Side-chain replacements in a minibinder against a TIGR02594 family protein

The target is a TIGR02594 family protein from Bacteroidota: MNRAIEIGLSQIGIKEIRGRKDNPEVIKYFTEIGFDGGKFKDETAWCSAFVNWCCKKAGLEISGKLTARSWLKMGESVHSAPRLGDIVVLWREDIESWKGHVGFFVRKDKNWIWILGGNQNNEVKIKAYPQSRLLDFRRL

The starting minibinder has 71 residues: SLREIYLERVRAQRGNPDFAEQLFILVDMGANDFLAAVAEVAGDSSAEAIRQGRVSKEQLRELVREAQRPR

Backbone model:
Amino acid sequence: MNRAIEIGLSQIGIKEIRGRKDNPEVIKYFTEIGFDGGKFKDETAWCSAFVNWCCKKAGLEISGKLTARSWLKMGESVHSAPRLGDIVVLWREDIESWKGHVGFFVRKDKNWIWILGGNQNNEVKIKAYPQSRLLDFRRL
Amino acid sequence: SLREIYLERVRAQRGNPDFAEQLFILVDMGANDFLAAVAEVAGDSSAEAIRQGRVSKEQLRELVREAQRPR
């Protein structure tokens, strides 16, 4: 199991607290990769902040960007043979949109992809997503 | 240490049904260091054997089931 997903597992259960705020544990995903904690406005942004944070802590390359689809340019595509800890990029709302979701590959079957990620139901957890949402799997 | 952080997370998640579901996924993915922390918090003596991959997935599922039982 690679170092980044091991670091990600250490964050399971970290979540947004109360409607107005900002768990310091969530804010660290932004600040420790070089962003001002007060500058993000899109709730989906912390899924990429989380992946950046885990990869940085693991000594790996980071996209350095808060958009999920920034990860489509990272590492190499392994779209046919993902392995535990590969990066999963999903589209959100529309395939042609800038919006997406990003996390670490856990497992898949013919219908579902299980992803360890941040901002999944407002927390770090493992969640299943339909295969139809897949954009790519990336290996750093 | 990662072990100490895992112990903290496991303790913080005690009694959370969503966490219990995630533990079965962790068995399937072979997250042995995390499951070893589950064993330590539960007082189960198999933590080191789990870290070394010397415990079957069936035994790990039983550990998870025991951790979910009301006391």

All structures and effects on binding below are computed predictions, not measurements.

Problem: The starting design is the first parent sequence, the standard for comparison. Its Leu2 rests on target Glu6, its Tyr6 hydrogen-bonds to that residue's backbone and touches target Leu9 and Ser10, and its Phe34 also meets Leu9. Would L2W, Y6T and F34W together be expected to raise or lower binding?

Solution: Lower it greatly, most likely. No reliable bound arrangement emerges. Two bulky tryptophans may crowd the site while threonine falls short of it, but their effects cannot be separated.

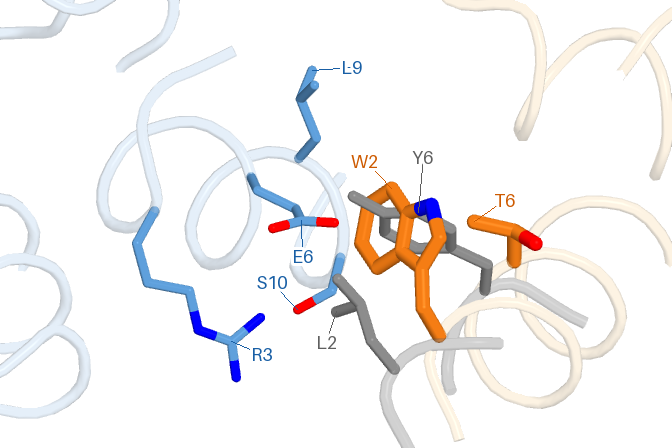
L2W and Y6T near target Arg3, Glu6, Leu9 and Ser10, with old side chains gray, new ones orange and target residues blue. Only one of the repeated predictions is pictured each time, with dashes for its possible hydrogen bonds; the text follows the consensus of the predictions, so the two can differ.

Problem: In the binder's first helix, Arg9 lies against target Ser10 and hydrogen-bonds to the backbone of target Ile12. Is R9E a predicted upgrade or downgrade for binding?

Solution: A large downgrade, and the candidate cannot be placed with confidence. Glutamate cannot donate a hydrogen bond to a backbone carbonyl as arginine can, which probably costs an anchor.

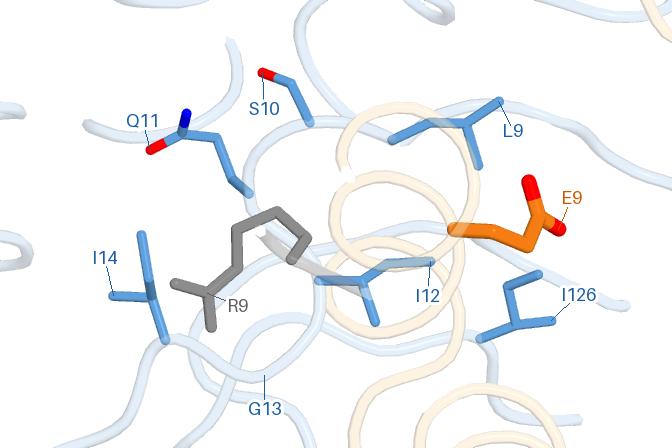
R9E overlaid on the parent's pose, near target Ser10, Gln11, Ile12 and Gly13.

Problem: Binder Tyr6 and Phe34 both contact target Leu9, while Asp33, in the binder's third helix, sits near the like-charged target Glu6. Would Y6H, D33R and F34R tighten or loosen the modelled grip?

Solution: Loosen it sharply, leaving no convincing complex. More polar side chains plausibly make poor partners for Leu9, though no single replacement can be blamed.

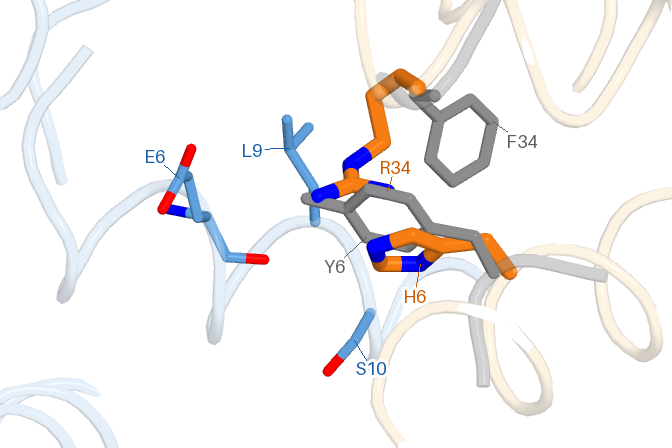
F34R and Y6H overlaid on the parent's pose, near target Glu6, Leu9 and Ser10.

Problem: Suppose those same positions, facing target Glu6, Leu9 and Ser10, carry Y6S, D33Y and F34V. Is the candidate predicted to be a poorer binder?

Solution: Yes, a poorer one. Binder Ser6 makes no lasting contact, while Tyr33 and Val34 only graze target Glu6 and Leu9, respectively. Serine and valine seem too small to stand in for the rings.

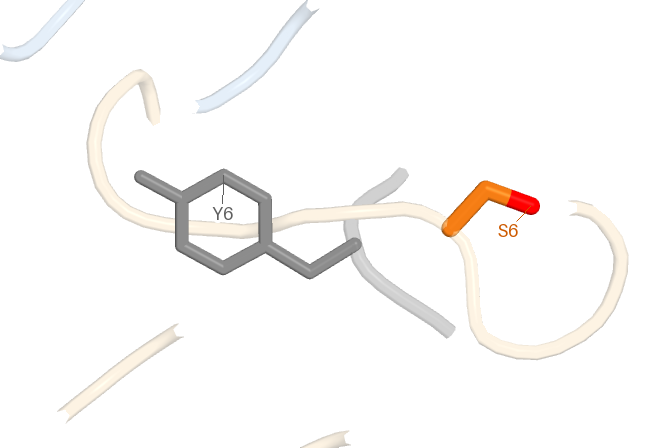
Y6S, with the parent overlaid on the candidate's pose and no target residue near enough to draw.

Problem: Binder Arg9 bonds to the backbone of target Ile12, and Ala31, in a binder loop, brushes target Met1 and Leu9. What would you expect R9E with A31G to do to binding strength?

Solution: Probably weaken it severely. Again no dependable pose appears. R9E does this alone, so the glycine's effect is unknown.

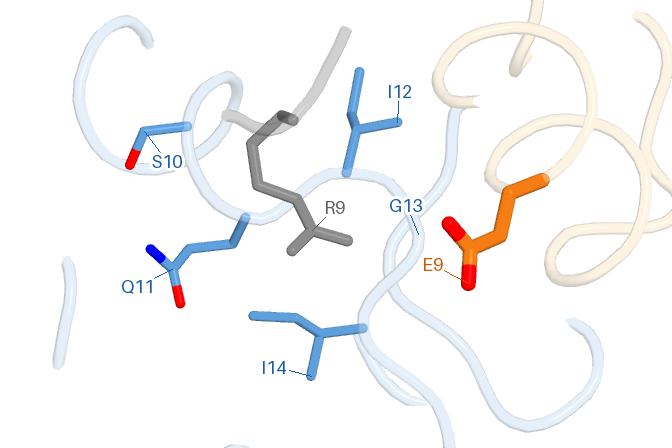
R9E overlaid on the parent's pose, beside target Ser10 through Ile14.

Problem: Binder Leu2 contacts target Glu6, and Asp18, in the binder's second helix, just reaches target Lys125. After L2V and D18E, is binding predicted to be more or less avid?

Solution: Less avid, it seems. Binder Glu18 forms a salt bridge with Lys125, though near the negative target Glu123, and binder Met29 gains contact with target Leu9. The shorter Val2 loses its hold, which may outweigh those gains.

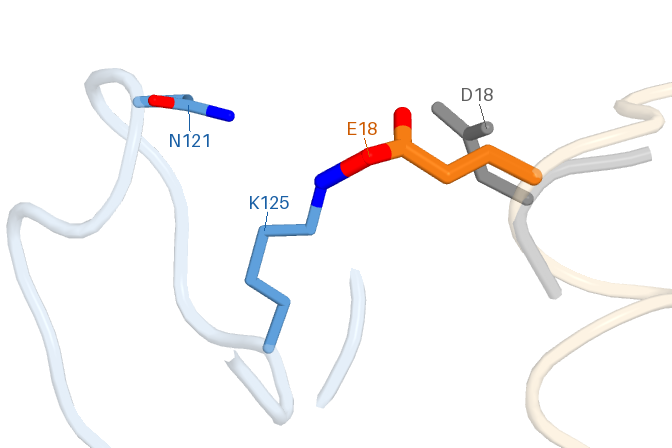
D18E near target Asn121 and Lys125.

Problem: Binder Asp33 still faces the negative charge of target Glu6. Would D33R alone be expected to raise or lower binding?

Solution: Raise it greatly, most likely. Arg33 forms a salt bridge with Glu6, and binder Leu26 gains contact with target Leu9. Turning repulsion into attraction is the likely reason, which suggests that Y6H, F34R or both spoiled the earlier combination. This candidate becomes the parent sequence.

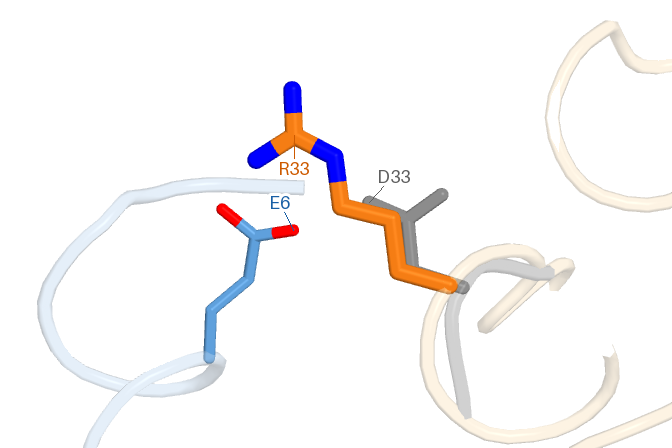
D33R beside target Glu6.

Problem: In the binder's second helix, Met29 nestles against target Leu84 and Val106, while binder Arg33 pairs with target Glu6. Is M29Y with R33K a predicted upgrade or downgrade?

Solution: A large downgrade. Lys33 keeps the salt bridge, but Tyr29 leaves the hydrophobic pair for target Arg107. Binder Ile25 adds contacts with target Arg107 and Trp114 without making up the loss. A rigid ring may fit poorly where flexible methionine sits, although lysine could also contribute.

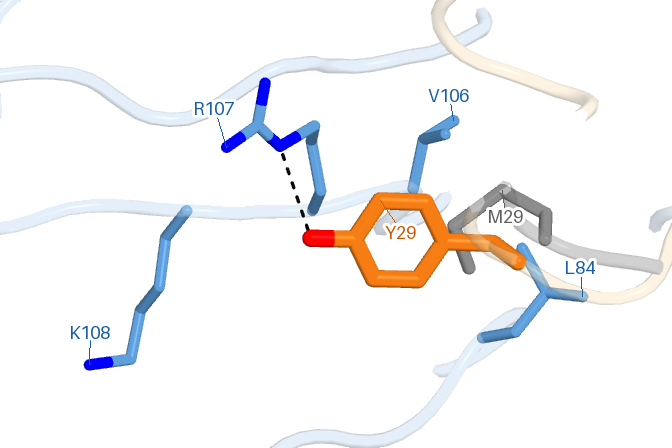
M29Y near target Leu84, Val106, Arg107 and Lys108.

Problem: Binder Tyr6 bonds to the backbone of target Glu6 and covers target Leu9 and Ser10. Would Y6L tighten or loosen the modelled grip?

Solution: Loosen it considerably. Leucine keeps only the Ser10 contact, and binder Arg9 loses its bond to target Ile12, although binder Arg33 now leans on Glu6. Hydrophobicity alone appears insufficient without tyrosine's reach and hydroxyl.

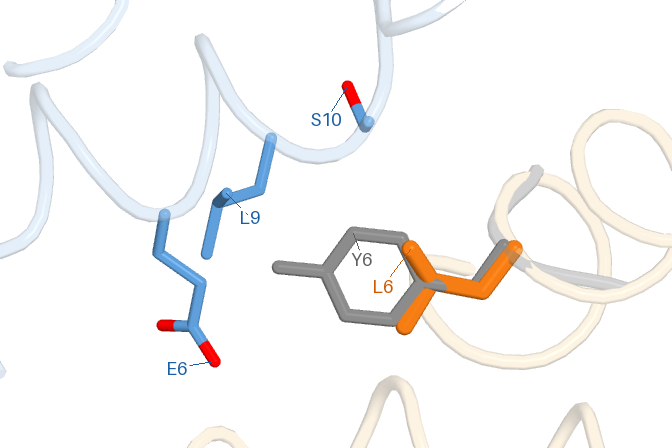
Y6L near target Glu6, Leu9 and Ser10.

Problem: Binder Asp28 and Arg33 form salt bridges with target Arg107 and Glu6, respectively, and binder Ala31 rests on target Met1. Suppose D28P, A31R and R33L are present. Would you predict a poorer binder?

Solution: Yes, a much poorer one, with no trustworthy pose. Neither proline nor leucine can form those bridges, and proline may also distort the second helix.

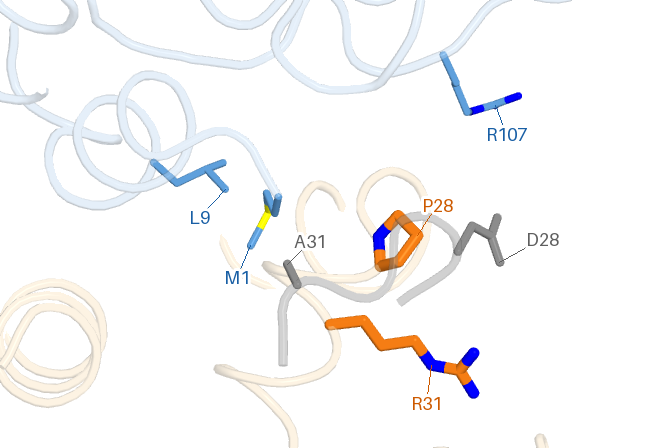
D28P and A31R near target Met1, Leu9 and Arg107.

Problem: In this parent sequence, Asp18 pairs with target Lys125 near Glu123, and Leu26, on the same binder helix, contacts target Leu9. What should D18E with L26V do to predicted binding?

Solution: Probably strengthen it. Glu18 keeps the same partners, Val26 only skims target Leu9 and Ile126, and binder Met29 gains target Ile5 and Leu9. The smaller valine may let methionine settle in. Both replacements enter the parent sequence.

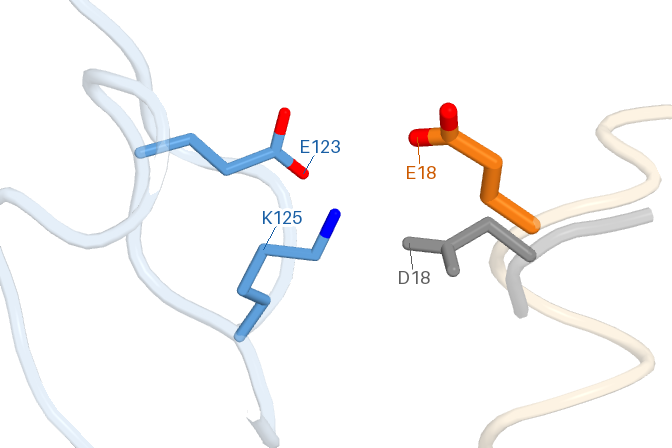
D18E near target Glu123 and Lys125.

Problem: Gln13, in the binder's first helix, lightly touches target Ile12 and Gly13. After Q13D, is modelled binding more or less avid?

Solution: Far less avid, it seems, and the binder's placement becomes uncertain. Such light contacts hardly explain this, though a negative charge may be unwelcome beside the target loop's carbonyls.

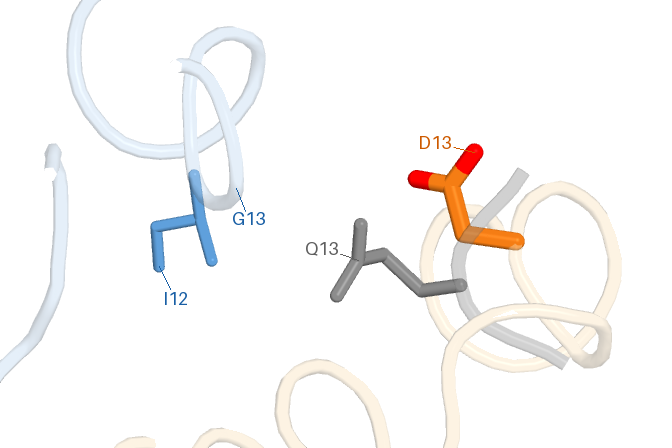
Q13D near target Ile12 and Gly13.

Problem: Binder Tyr6 engages target Glu6, Leu9 and Ser10; binder Met29 contacts target Ile5, Leu9, Leu84 and Val106; and binder Asn32 has no regular partner. Would Y6L, M29Q and N32P be expected to raise or lower binding?

Solution: Lower it greatly, most likely. Leu6 grazes Glu6 and Ser10, Pro32 grazes Glu6, and Gln29 lies against target Leu84 and Arg107, while neighboring contacts shift. Y6L is already costly alone, and polar glutamine probably suits the hydrophobic patch poorly.

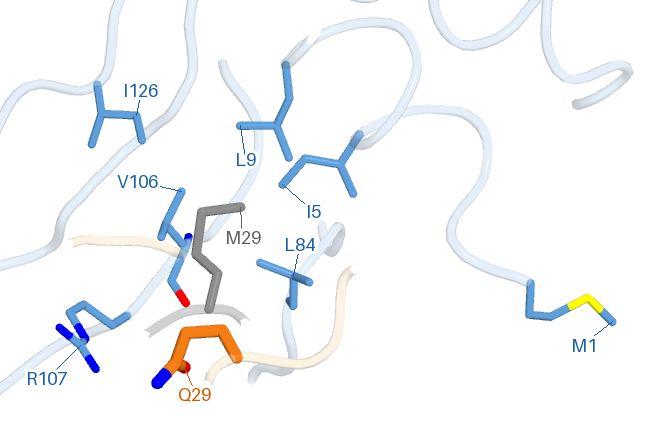
M29Q among target Ile5, Leu9, Leu84, Val106 and Arg107.

Problem: Binder Phe19, Ile25 and Phe34 cover target Ile12, Ile126 and Leu9, respectively. Is a candidate with F19S, I25Q and F34D a predicted upgrade or downgrade?

Solution: A large downgrade, with no credible complex. Three hydrophobic contacts receive polar side chains at once, presumably removing much of the benefit of burying this surface.

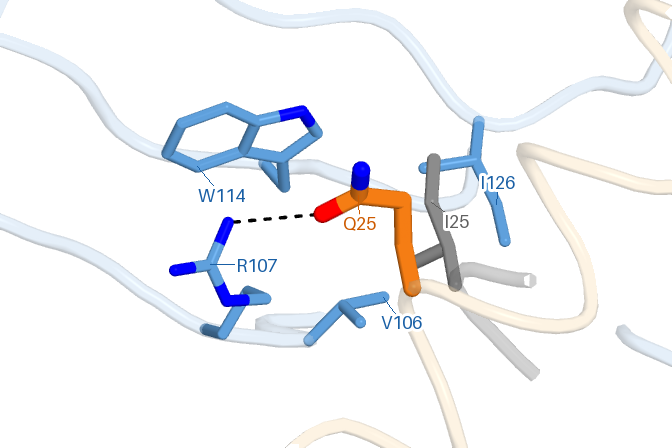
I25Q near target Val106, Arg107, Trp114 and Ile126.

Problem: Binder Glu18 pairs with target Lys125 close to target Glu123. Would E18D tighten or loosen the modelled grip?

Solution: Neither, likely. Aspartate keeps the same partners, so either acid seems to serve. This points to L26V as the source of the earlier gain. The parent sequence keeps Glu18.

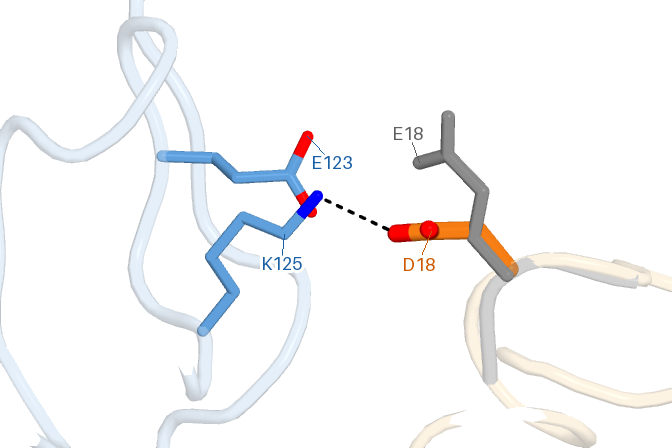
E18D near target Glu123 and Lys125.

Problem: Binder Leu2 leans on target Glu6, and binder Phe34 on target Leu9. Suppose L2A and F34M are present. Is a poorer binder expected?

Solution: Yes, a far poorer one. Ala2 makes no consistent contact and Met34 scarcely reaches Leu9. Both remain nonpolar, so size and shape probably matter at one or both positions.

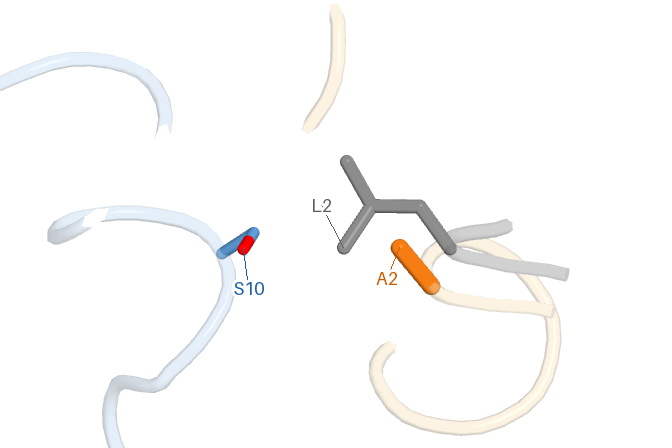
L2A near target Ser10, with the parent overlaid on the candidate's pose.

Problem: Binder Ile5 contacts target Ser10, binder Glu18 pairs with target Lys125, and Gln59, in the binder's fifth helix, has no stable target contact. What would you expect I5A, E18D and Q59R to do to binding?

Solution: Probably strengthen it, and all three are kept. Ala5 only brushes Ser10, Asp18 retains the salt bridge, and Arg59 finds no regular partner. Since E18D alone looks neutral, I5A, Q59R or both presumably help, but the contacts do not explain how.

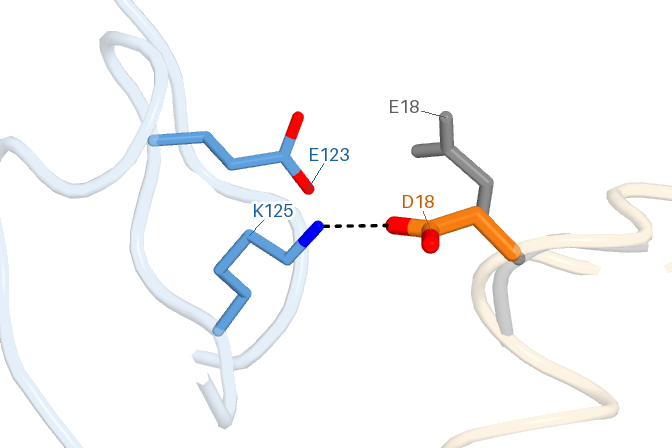
E18D beside target Glu123 and Lys125.

This last candidate is the best overall and is predicted to bind far better than the start. It differs from it by I5A, L26V, D33R and Q59R: SLREAYLERVRAQRGNPDFAEQLFIVVDMGANRFLAAVAEVAGDSSAEAIRQGRVSKERLRELVREAQRPR

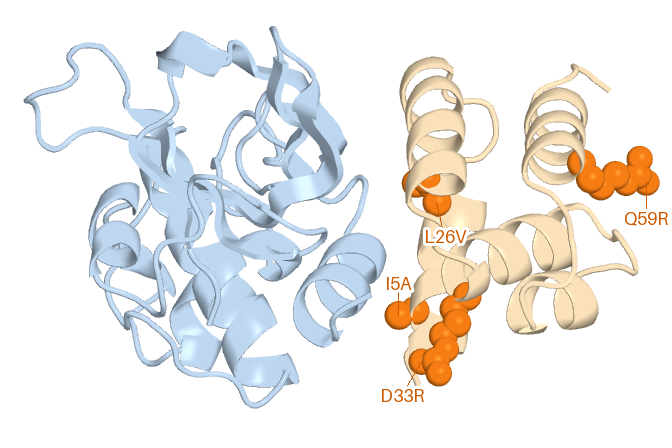
The final complex, with the target pale blue, the binder pale orange and side chains that differ from the start as orange spheres.

Along the target's first helix and the following loop, the predictions favor a binder with Leu2 against Glu6, aromatic Tyr6 and Phe34 over Leu9, and side chains that donate hydrogen bonds to the target backbone, here Tyr6 and Arg9. The clearest gain comes from arginine at binder position 33, opposite target Glu6, even though it ends up near target Arg3.

On the binder's second helix, they favor flexible, nonpolar Met29 against target Leu9, Leu84 and Val106, with a small valine nearby at 26. Binder Phe19 and Ile25 cover target Ile12 and Ile126, binder Gln22 bonds to the Ile126 backbone, and acids at 18 and 28 pair with target Lys125 and Arg107. Most of these positions are not tested singly, but either acid appears acceptable at 18.

The predictions disfavor acids at binder positions 9, 13 and 33, and leucine in place of Tyr6. With less certainty, because the replacements come in groups, they also argue against shortening Leu2, replacing Met29 or Phe34, making hydrophobic contacts polar, and putting proline in the interface helices.